Fitting a minibinder to orotidine 5'-phosphate decarboxylase

The chemical problem at this site is that small nonpolar side chains lie among long, charged ones on a largely helical surface. A binder has to cover the former while accommodating the latter. Our target is orotidine 5'-phosphate decarboxylase from an Omnitrophica bacterium, and our binder has 88 residues. Every structure and outcome here is computed, and no affinity is measured.

Target: MNMRWTSLIVALDADNRRDIERVISALNPCGVKFKIGSIAFTKFGPDFVKRCIARGSDIFLDLKLYDIPNTMKETAAVITEMGCWAFTVHAQAGREALCAVRAEVDLRARVHKIRKPLILGVTKLTSSHASAHAVLTLADTAAACGLDGVIASAKEAHAIKKKFGKSLRVVTPGIRSPQDDRQDQKRITTARAAFAAGADYIVVGRPIIAKKNHRDAARDILST

Starting binder: MKKNKEAAKIIAKELYKDGYFKSPEAALVALREAYKYGELDRLIPILEELAKKNGFEEEMKKIKNIKDEKEREIALKEFVYELAKKIK

Predicted structure:
Amino acid sequence: MNMRWTSLIVALDADNRRDIERVISALNPCGVKFKIGSIAFTKFGPDFVKRCIARGSDIFLDLKLYDIPNTMKETAAVITEMGCWAFTVHAQAGREALCAVRAEVDLRARVHKIRKPLILGVTKLTSSHASAHAVLTLADTAAACGLDGVIASAKEAHAIKKKFGKSLRVVTPGIRSPQDDRQDQKRITTARAAFAAGADYIVVGRPIIAKKNHRDAARDILST
Amino acid sequence: MKKNKEAAKIIAKELYKDGYFKSPEAALVALREAYKYGELDRLIPILEELAKKNGFEEEMKKIKNIKDEKEREIALKEFVYELAKKIK
């Protein structure tokens, strides 16, 4: 059985930079991706992100851009030039904003000969409850604008893959190990279940970063 | 004015077909914004390839040598129009 290390996104939700760098050092050789969200980005800024990228990390910058089209476009340009592996936009921003982001990423990457980041559409916040129809409608908007994927639960992954196939990647958060089931989320899903449902990537935070041995924790997640 | 909108649609369609943009709507957005803000020069690297395919390489070389930004933008708008006519 081949471990799906390159399909694992580790959420760097730690209080300080030293802890984050320990996680990166332990897991970067495994080829995982790292997610930097709004809290870490606000604390540590773009220079920290660029340093991670310069050291060979694939960074998913999860800022969930949601603004007027020009602001989203110009932010996406900066993210592209940083060399990020992926970033998020809210699909609710609409076709004008999403197409402006898509166009700017395509043009900027081509002109500057840099890696094109994946553009991932958020169809809802993980903590919110939304109908399957609402999620699929926003996924349709993301696909129409040429986004590379969407953030979606394992339950939604099957429906999204059925409708959109390979045209949309699915990134699934909320993955737990059996040891970490103390958190009361009704959408608890294992890595195996998420991949079986059609997820292309999984996002895991505390089940990995809260453990002493980060690599063993990641291995355990990918084995369940 | 109407001519520019039609030219943008034709060029956007070709740029999408050639793989420069991942959606036809994104290609059109790129062209429309370049016209609106006088930024067609941002598209020169892509337009050069389309020009070569369609026999406009020498005209593009002349345009790239125009130093005044406003003059170059006017020339680029005319170039895009003539290129779109050739493709059509």
């Amino acid at each position: 059985m081949n471990m799906r290390w390159t399909s694992l996104i580790v959420a760097l939700d730690a209080d300080n930079r030293r802890d984050i760098e320990r996680v990166i050092s332990a897991l970067n050789p495994c080829g995982v991706k790292f997610k930097i969200g709004s809290i870490a980005f606000t604390k540590f800024g773009p220079d920290f992100v660029k340093r991670c990228i310069a050291r060979g990390s694939d960074i998913f910058l999860d800022l969930k851009l949601y603004d007027i089209p020009n602001t989203m476009k110009e932010t996406a340009a900066v993210i592209t030039e940083m060399g990020c592996w992926a970033f998020t936009v809210h699909a609710q921003a609409g076709r004008e904003a999403l197409c402006a982001v898509r166009a700017e990423v395509d043009l900027r990457a081509r002109v500057h000969k840099i890696r094109k980041p994946l553009i991932l559409g958020v169809t809802k916040l993980t903590s919110s409850h939304a109908s399957a129809h609402a999620v699929l409608t926003l996924a349709d908007t993301a696909a129409a604008c040429g986004l590379d994927g969407v953030i979606a639960s394992a339950k939604e992954a099957h429906a999204i893959k059925k409708k959109f196939g390979k045209s949309l990647r699915v990134v699934t958060p909320g993955i737990r190990s059996p040891q970490d089931d103390r958190q009361d989320q009704k959408r608890i899903t294992t890595a195996r279940a998420a991949f079986a449902a059609g997820a292309d990537y999984i996002v895991v935070g505390r089940p990995i970063i809260a453990k002493k041995n980060h690599r063993d924790a990641a291995r355990d997640i990918l084995s369940t | 004015m109407k001519k520019n909108k039609e030219a943008a649609k034709i060029i956007a369609k070709e740029l999408y077909k050639d793989g420069y943009f991942k959606s036809p709507e994104a290609a059109l957005v790129a062209l429309r914004e370049a016209y609106k803000y006088g930024e067609l020069d941002r598209l020169i690297p892509i337009l050069e390839e389309l020009a070569k395919k369609n026999g406009f390489e020498e005209e593009m070389k002349k345009i790239k040598n125009i130093k005044d930004e406003k003059e170059r933008e006017i020339a680029l708008k005319e170039f895009v129009y003539e290129l779109a006519k050739k493709i059509k």

Each candidate is compared with the parent sequence, the best design so far. Substitutions are always in the binder.

Candidate 1. Y to G at position 20 with F to I at position 21: a probable improvement. In this binder loop, Y20 gives up its packing on target R110, while I21 keeps the contact with target A103 but leaves D106. Binder S23 moves its hydrogen bond from the target backbone at C145 to A144. The loop may settle better with smaller side chains. Both substitutions carry forward.

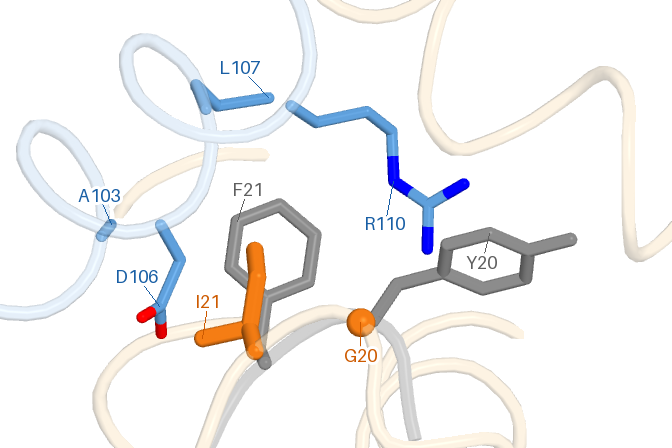
Y to G at 20 and F to I at 21 near target A103, D106, L107 and R110, with old side chains gray, new ones orange and target residues blue. Here and below, any dashes link polar atoms that lie close in one sampled model; the discussion ignores those that don't recur across predictions.

Candidate 2. G to Y at position 20 with I to L at position 46 is likely beneficial for binding. The restored tyrosine lies against target R110 again. In helix 3, L46 rests on target L107, where isoleucine also reached R110. Tyrosine and leucine may share this surface well, though their effects are not separated. This becomes the parent sequence.

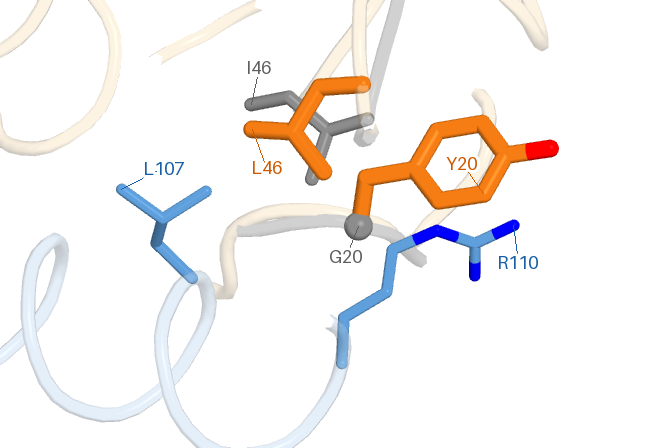
G to Y at 20 and I to L at 46, with target L107 and R110.

Candidate 3. Consider Y to G at position 20, A to L at 30 and P to V at 45: probably far looser than the parent sequence. G20 trades packing on target R110 for a backbone hydrogen bond to K116. L30, in helix 2, settles onto target A103 as binder I21 leaves it, and V45 shifts from target V111 to R110. These exchanges do not readily explain so large a drop.

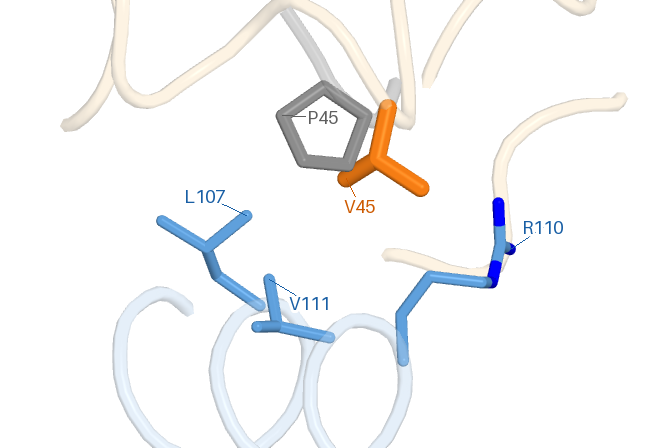
P to V at 45, with target L107, R110 and V111.

Candidate 4. Here is what K to W at position 22, R to F at 42 and L to W at 46 do: they sharply lower predicted affinity. No reliable bound arrangement emerges. In the parent sequence, K22 pairs with target D148 and R42 with target E104. Aromatic rings cannot make those salt bridges, and their bulk may also crowd the interface.

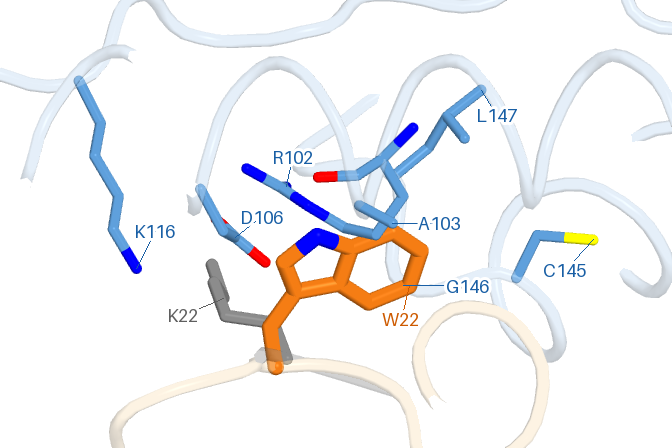
K to W at 22, laid onto the parent's pose, near target R102, A103, D106 and K116.

Candidate 5. Y to G at position 20 with K to E at 85: probably a wash. Position 85, in helix 5, makes no lasting target contact. Losing the ring against target R110 therefore seems affordable here, perhaps offset by binder R42 gaining contact with target L107. The parent sequence stays.

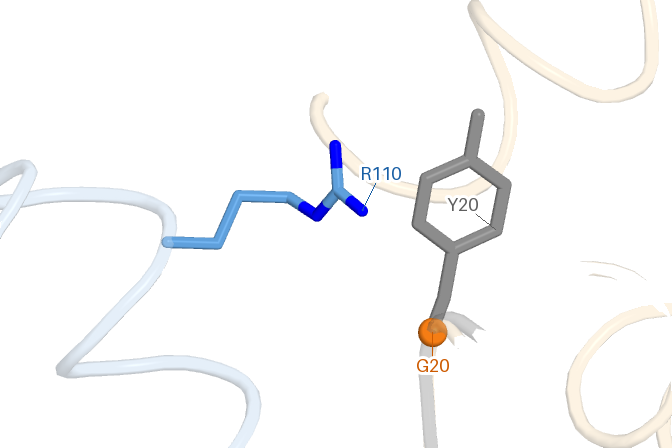
Y to G at 20, with target R110.

Candidate 6. Y to F at position 35 with M to F at 60 is likely detrimental to binding. These positions, in helices 2 and 4, have no steady hold on the target before or after. The contacts offer no explanation, though the binder's own packing might be disturbed.

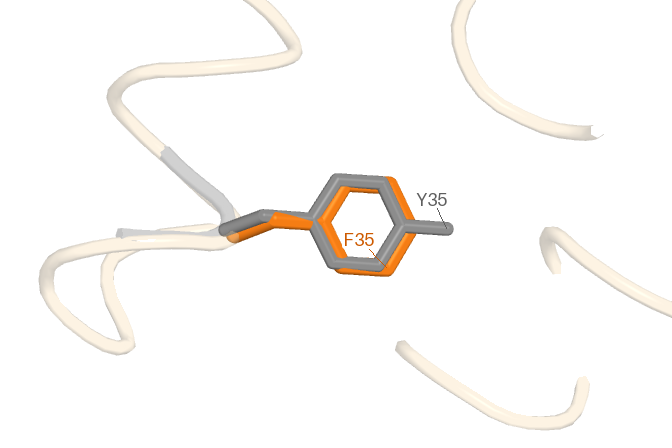
Y to F at 35, with no target residue close enough to draw.

Candidate 7. Take A to Y at position 30 and E to G at 33: probably much looser than the parent sequence. Y30 reaches target K73 and A103 and hydrogen-bonds to E104. G33 loses the salt bridge to K73, although binder E39 picks one up, and binder V29 slips off target A100. The ring may displace helix 2, or glycine may destabilize it.

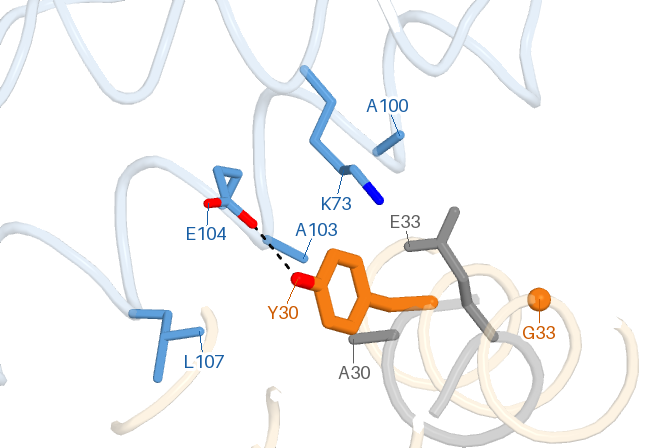
A to Y at 30 and E to G at 33, near target K73, A100, A103 and E104.

Candidate 8. What do K to R at position 22 and A to L at 26 do? They greatly lower predicted affinity. The complex has no dependable pose. Arginine preserves the positive charge that pairs with target D148, but is bulkier beside target R102. A26 sits against target C99 and R102, where leucine may not fit.

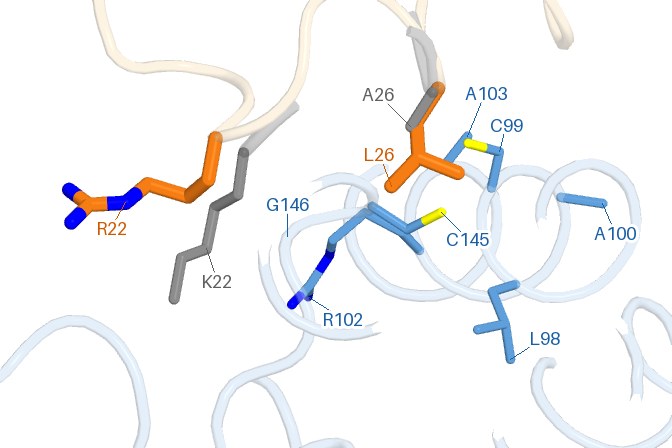
K to R at 22 and A to L at 26, laid onto the parent's pose, near target C99, R102 and A103.

Candidate 9. S to D at position 23, E to D at 25 and L to P at 43: a probable severe impairment. Again the binder cannot be placed with confidence. Aspartate cannot donate serine's hydrogen bond to the backbone of target A144, D25 has less reach toward target R95, and proline may distort helix 3. Any of these could be responsible.

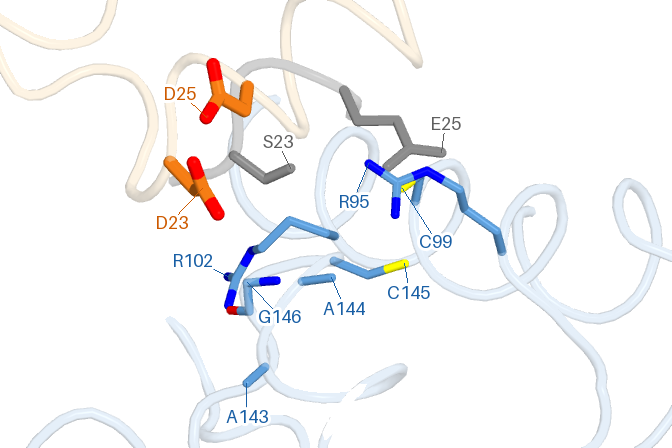
S to D at 23 and E to D at 25, near target R95, C99, A144 and C145.

Candidate 10. S to L at position 23, A to V at 26 and R to H at 42 are likely very detrimental to binding. The docking geometry becomes uncertain. Leucine lacks the hydroxyl for target A144, valine adds bulk toward C99 and R102, and histidine, shorter and mostly neutral, is presumably a poor partner for E104.

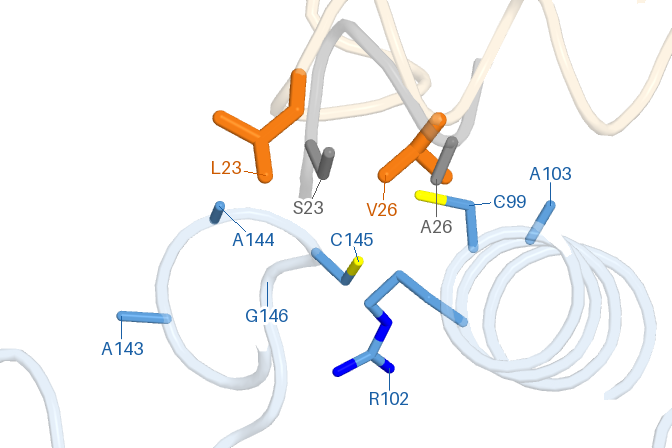
S to L at 23 and A to V at 26, near target C99, R102, A144 and C145.

Candidate 11. Consider V to Y at position 29, A to L at 30 and P to V at 45: probably tighter than the parent sequence. Y29 keeps valine's contacts with target C99 and A100 and extends to E96. L30 covers target A103, which alanine only grazed, as binder I21 shifts to D106. V45 keeps target V111 and adds R110. Broader coverage plausibly helps, but L30 and V45 also appear in candidate 3, so their value seems to depend on context. All three carry forward.

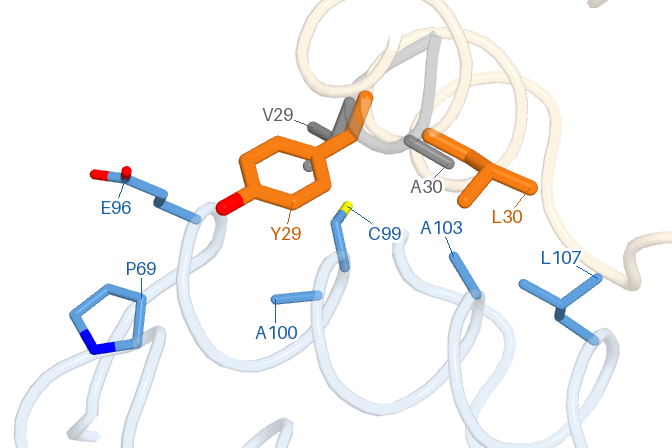
V to Y at 29 and A to L at 30, near target E96, C99, A100 and A103.

Candidate 12. Here is what D to S at position 41 and N to A at 65 do: they leave predicted affinity about unchanged. Neither position, in helices 3 and 4, consistently touches the target, which may explain the tolerance. Neither substitution is kept.

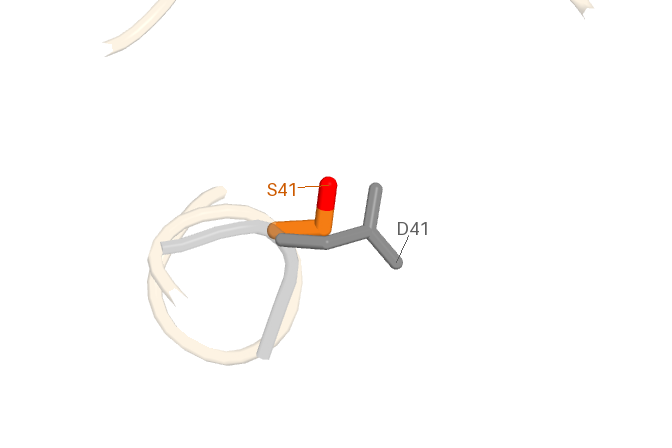
D to S at 41, with no target residue close enough to draw.

Candidate 13. E to R at position 25 with L to D at 46: a probable large impairment. R25 replaces a salt bridge to target R95 with like charges side by side. D46 gains a salt bridge to target R110 but abandons L107, and binder V45 loses target V111. The new ion pair apparently cannot repay the repulsion and lost nonpolar contact.

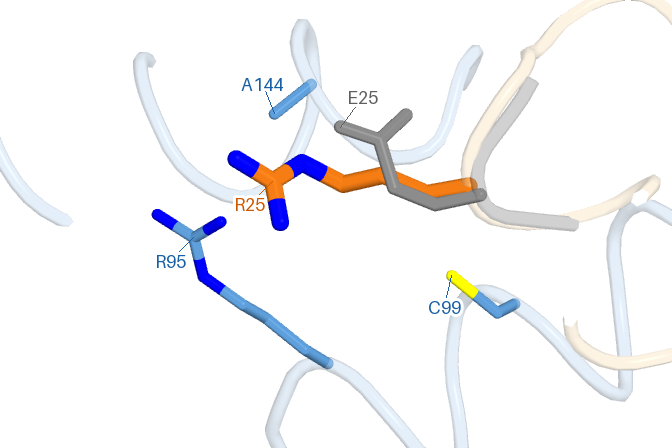
E to R at 25, with target R95, C99 and A144.

Candidate 14. N to D at position 4, E to K at 6 and D to E at 18 are likely neutral for binding. All lie in helix 1 without persistent target contacts, so the target presumably senses little of their charge. We keep the parent sequence.

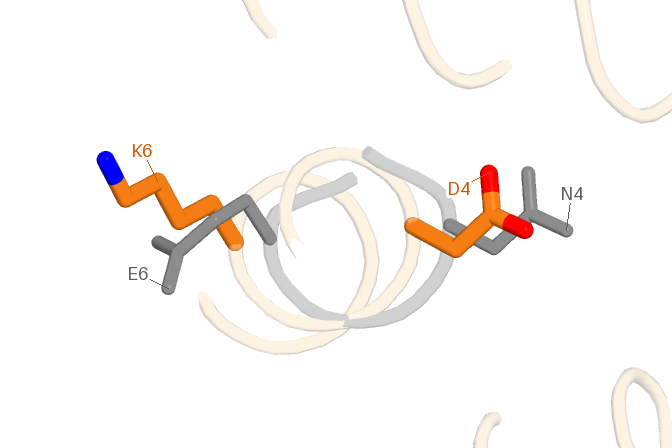
N to D at 4 and E to K at 6, with no target residue close enough to draw.

Candidate 15. Take I to V at position 21 and R to M at 42: probably far looser than the parent sequence. The shorter V21 only brushes target D106. M42 escapes the like charges of target K73 and R108, but forfeits the E104 salt bridge and scarcely reaches L107. Binder Y29 also loses target E96. These losses seem to outweigh any relief from repulsion.

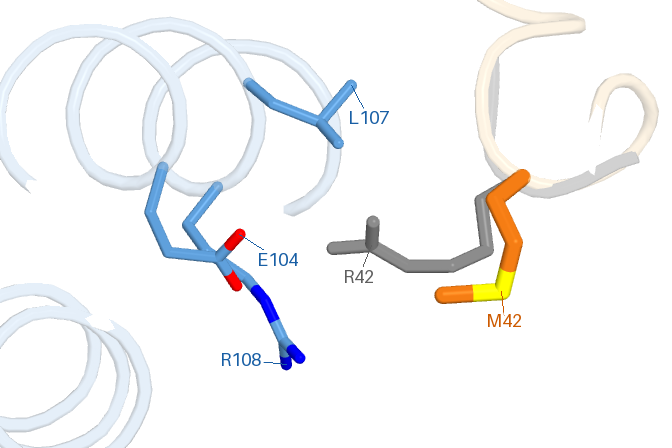
R to M at 42, with target E104, L107 and R108.

The best design overall is candidate 11, predicted to bind far better than the start, with a confidently modelled interface. It carries I21, Y29, L30, V45 and L46, with the original Y20 restored.

Final binder: MKKNKEAAKIIAKELYKDGYIKSPEAALYLLREAYKYGELDRLIVLLEELAKKNGFEEEMKKIKNIKDEKEREIALKEFVYELAKKIK

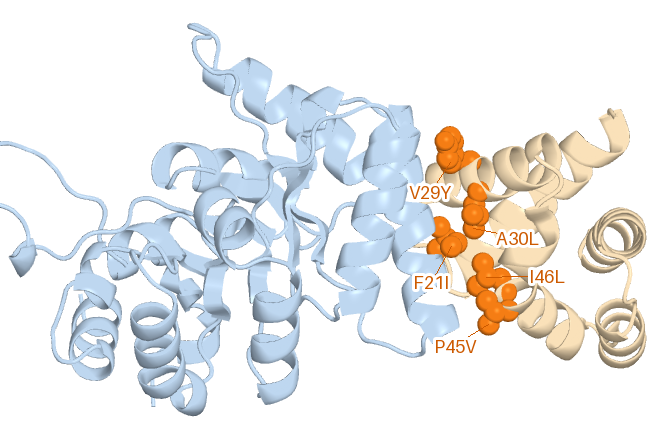
The final complex, with the target pale blue, the binder pale orange and side chains that differ from the start as orange spheres.

So what does this target want? The predictions favor broad packing along its helices: binder Y29 over target E96, C99 and A100, L30 on A103, I21 on D106, L43 and L46 on L107, and V45 on R110 and V111. Binder Y20 also rests on R110, though it can be dispensable.

Around that packing, they favor complementary charges: binder K22 with target D148, E25 with R95 and R42 with E104. Binder E49 also pairs with R110, but is untested. Small residues seem best at 23, where serine hydrogen-bonds to the target backbone, and at 26, where alanine fits against C99 and R102.

Since substitutions come in groups, each preference is an inference. With that caution, the predictions argue against bulk at 22, 23 or 26, positive charge at 25, an uncharged residue at 42, an acid at 46, and glycine or proline within the contacting helices.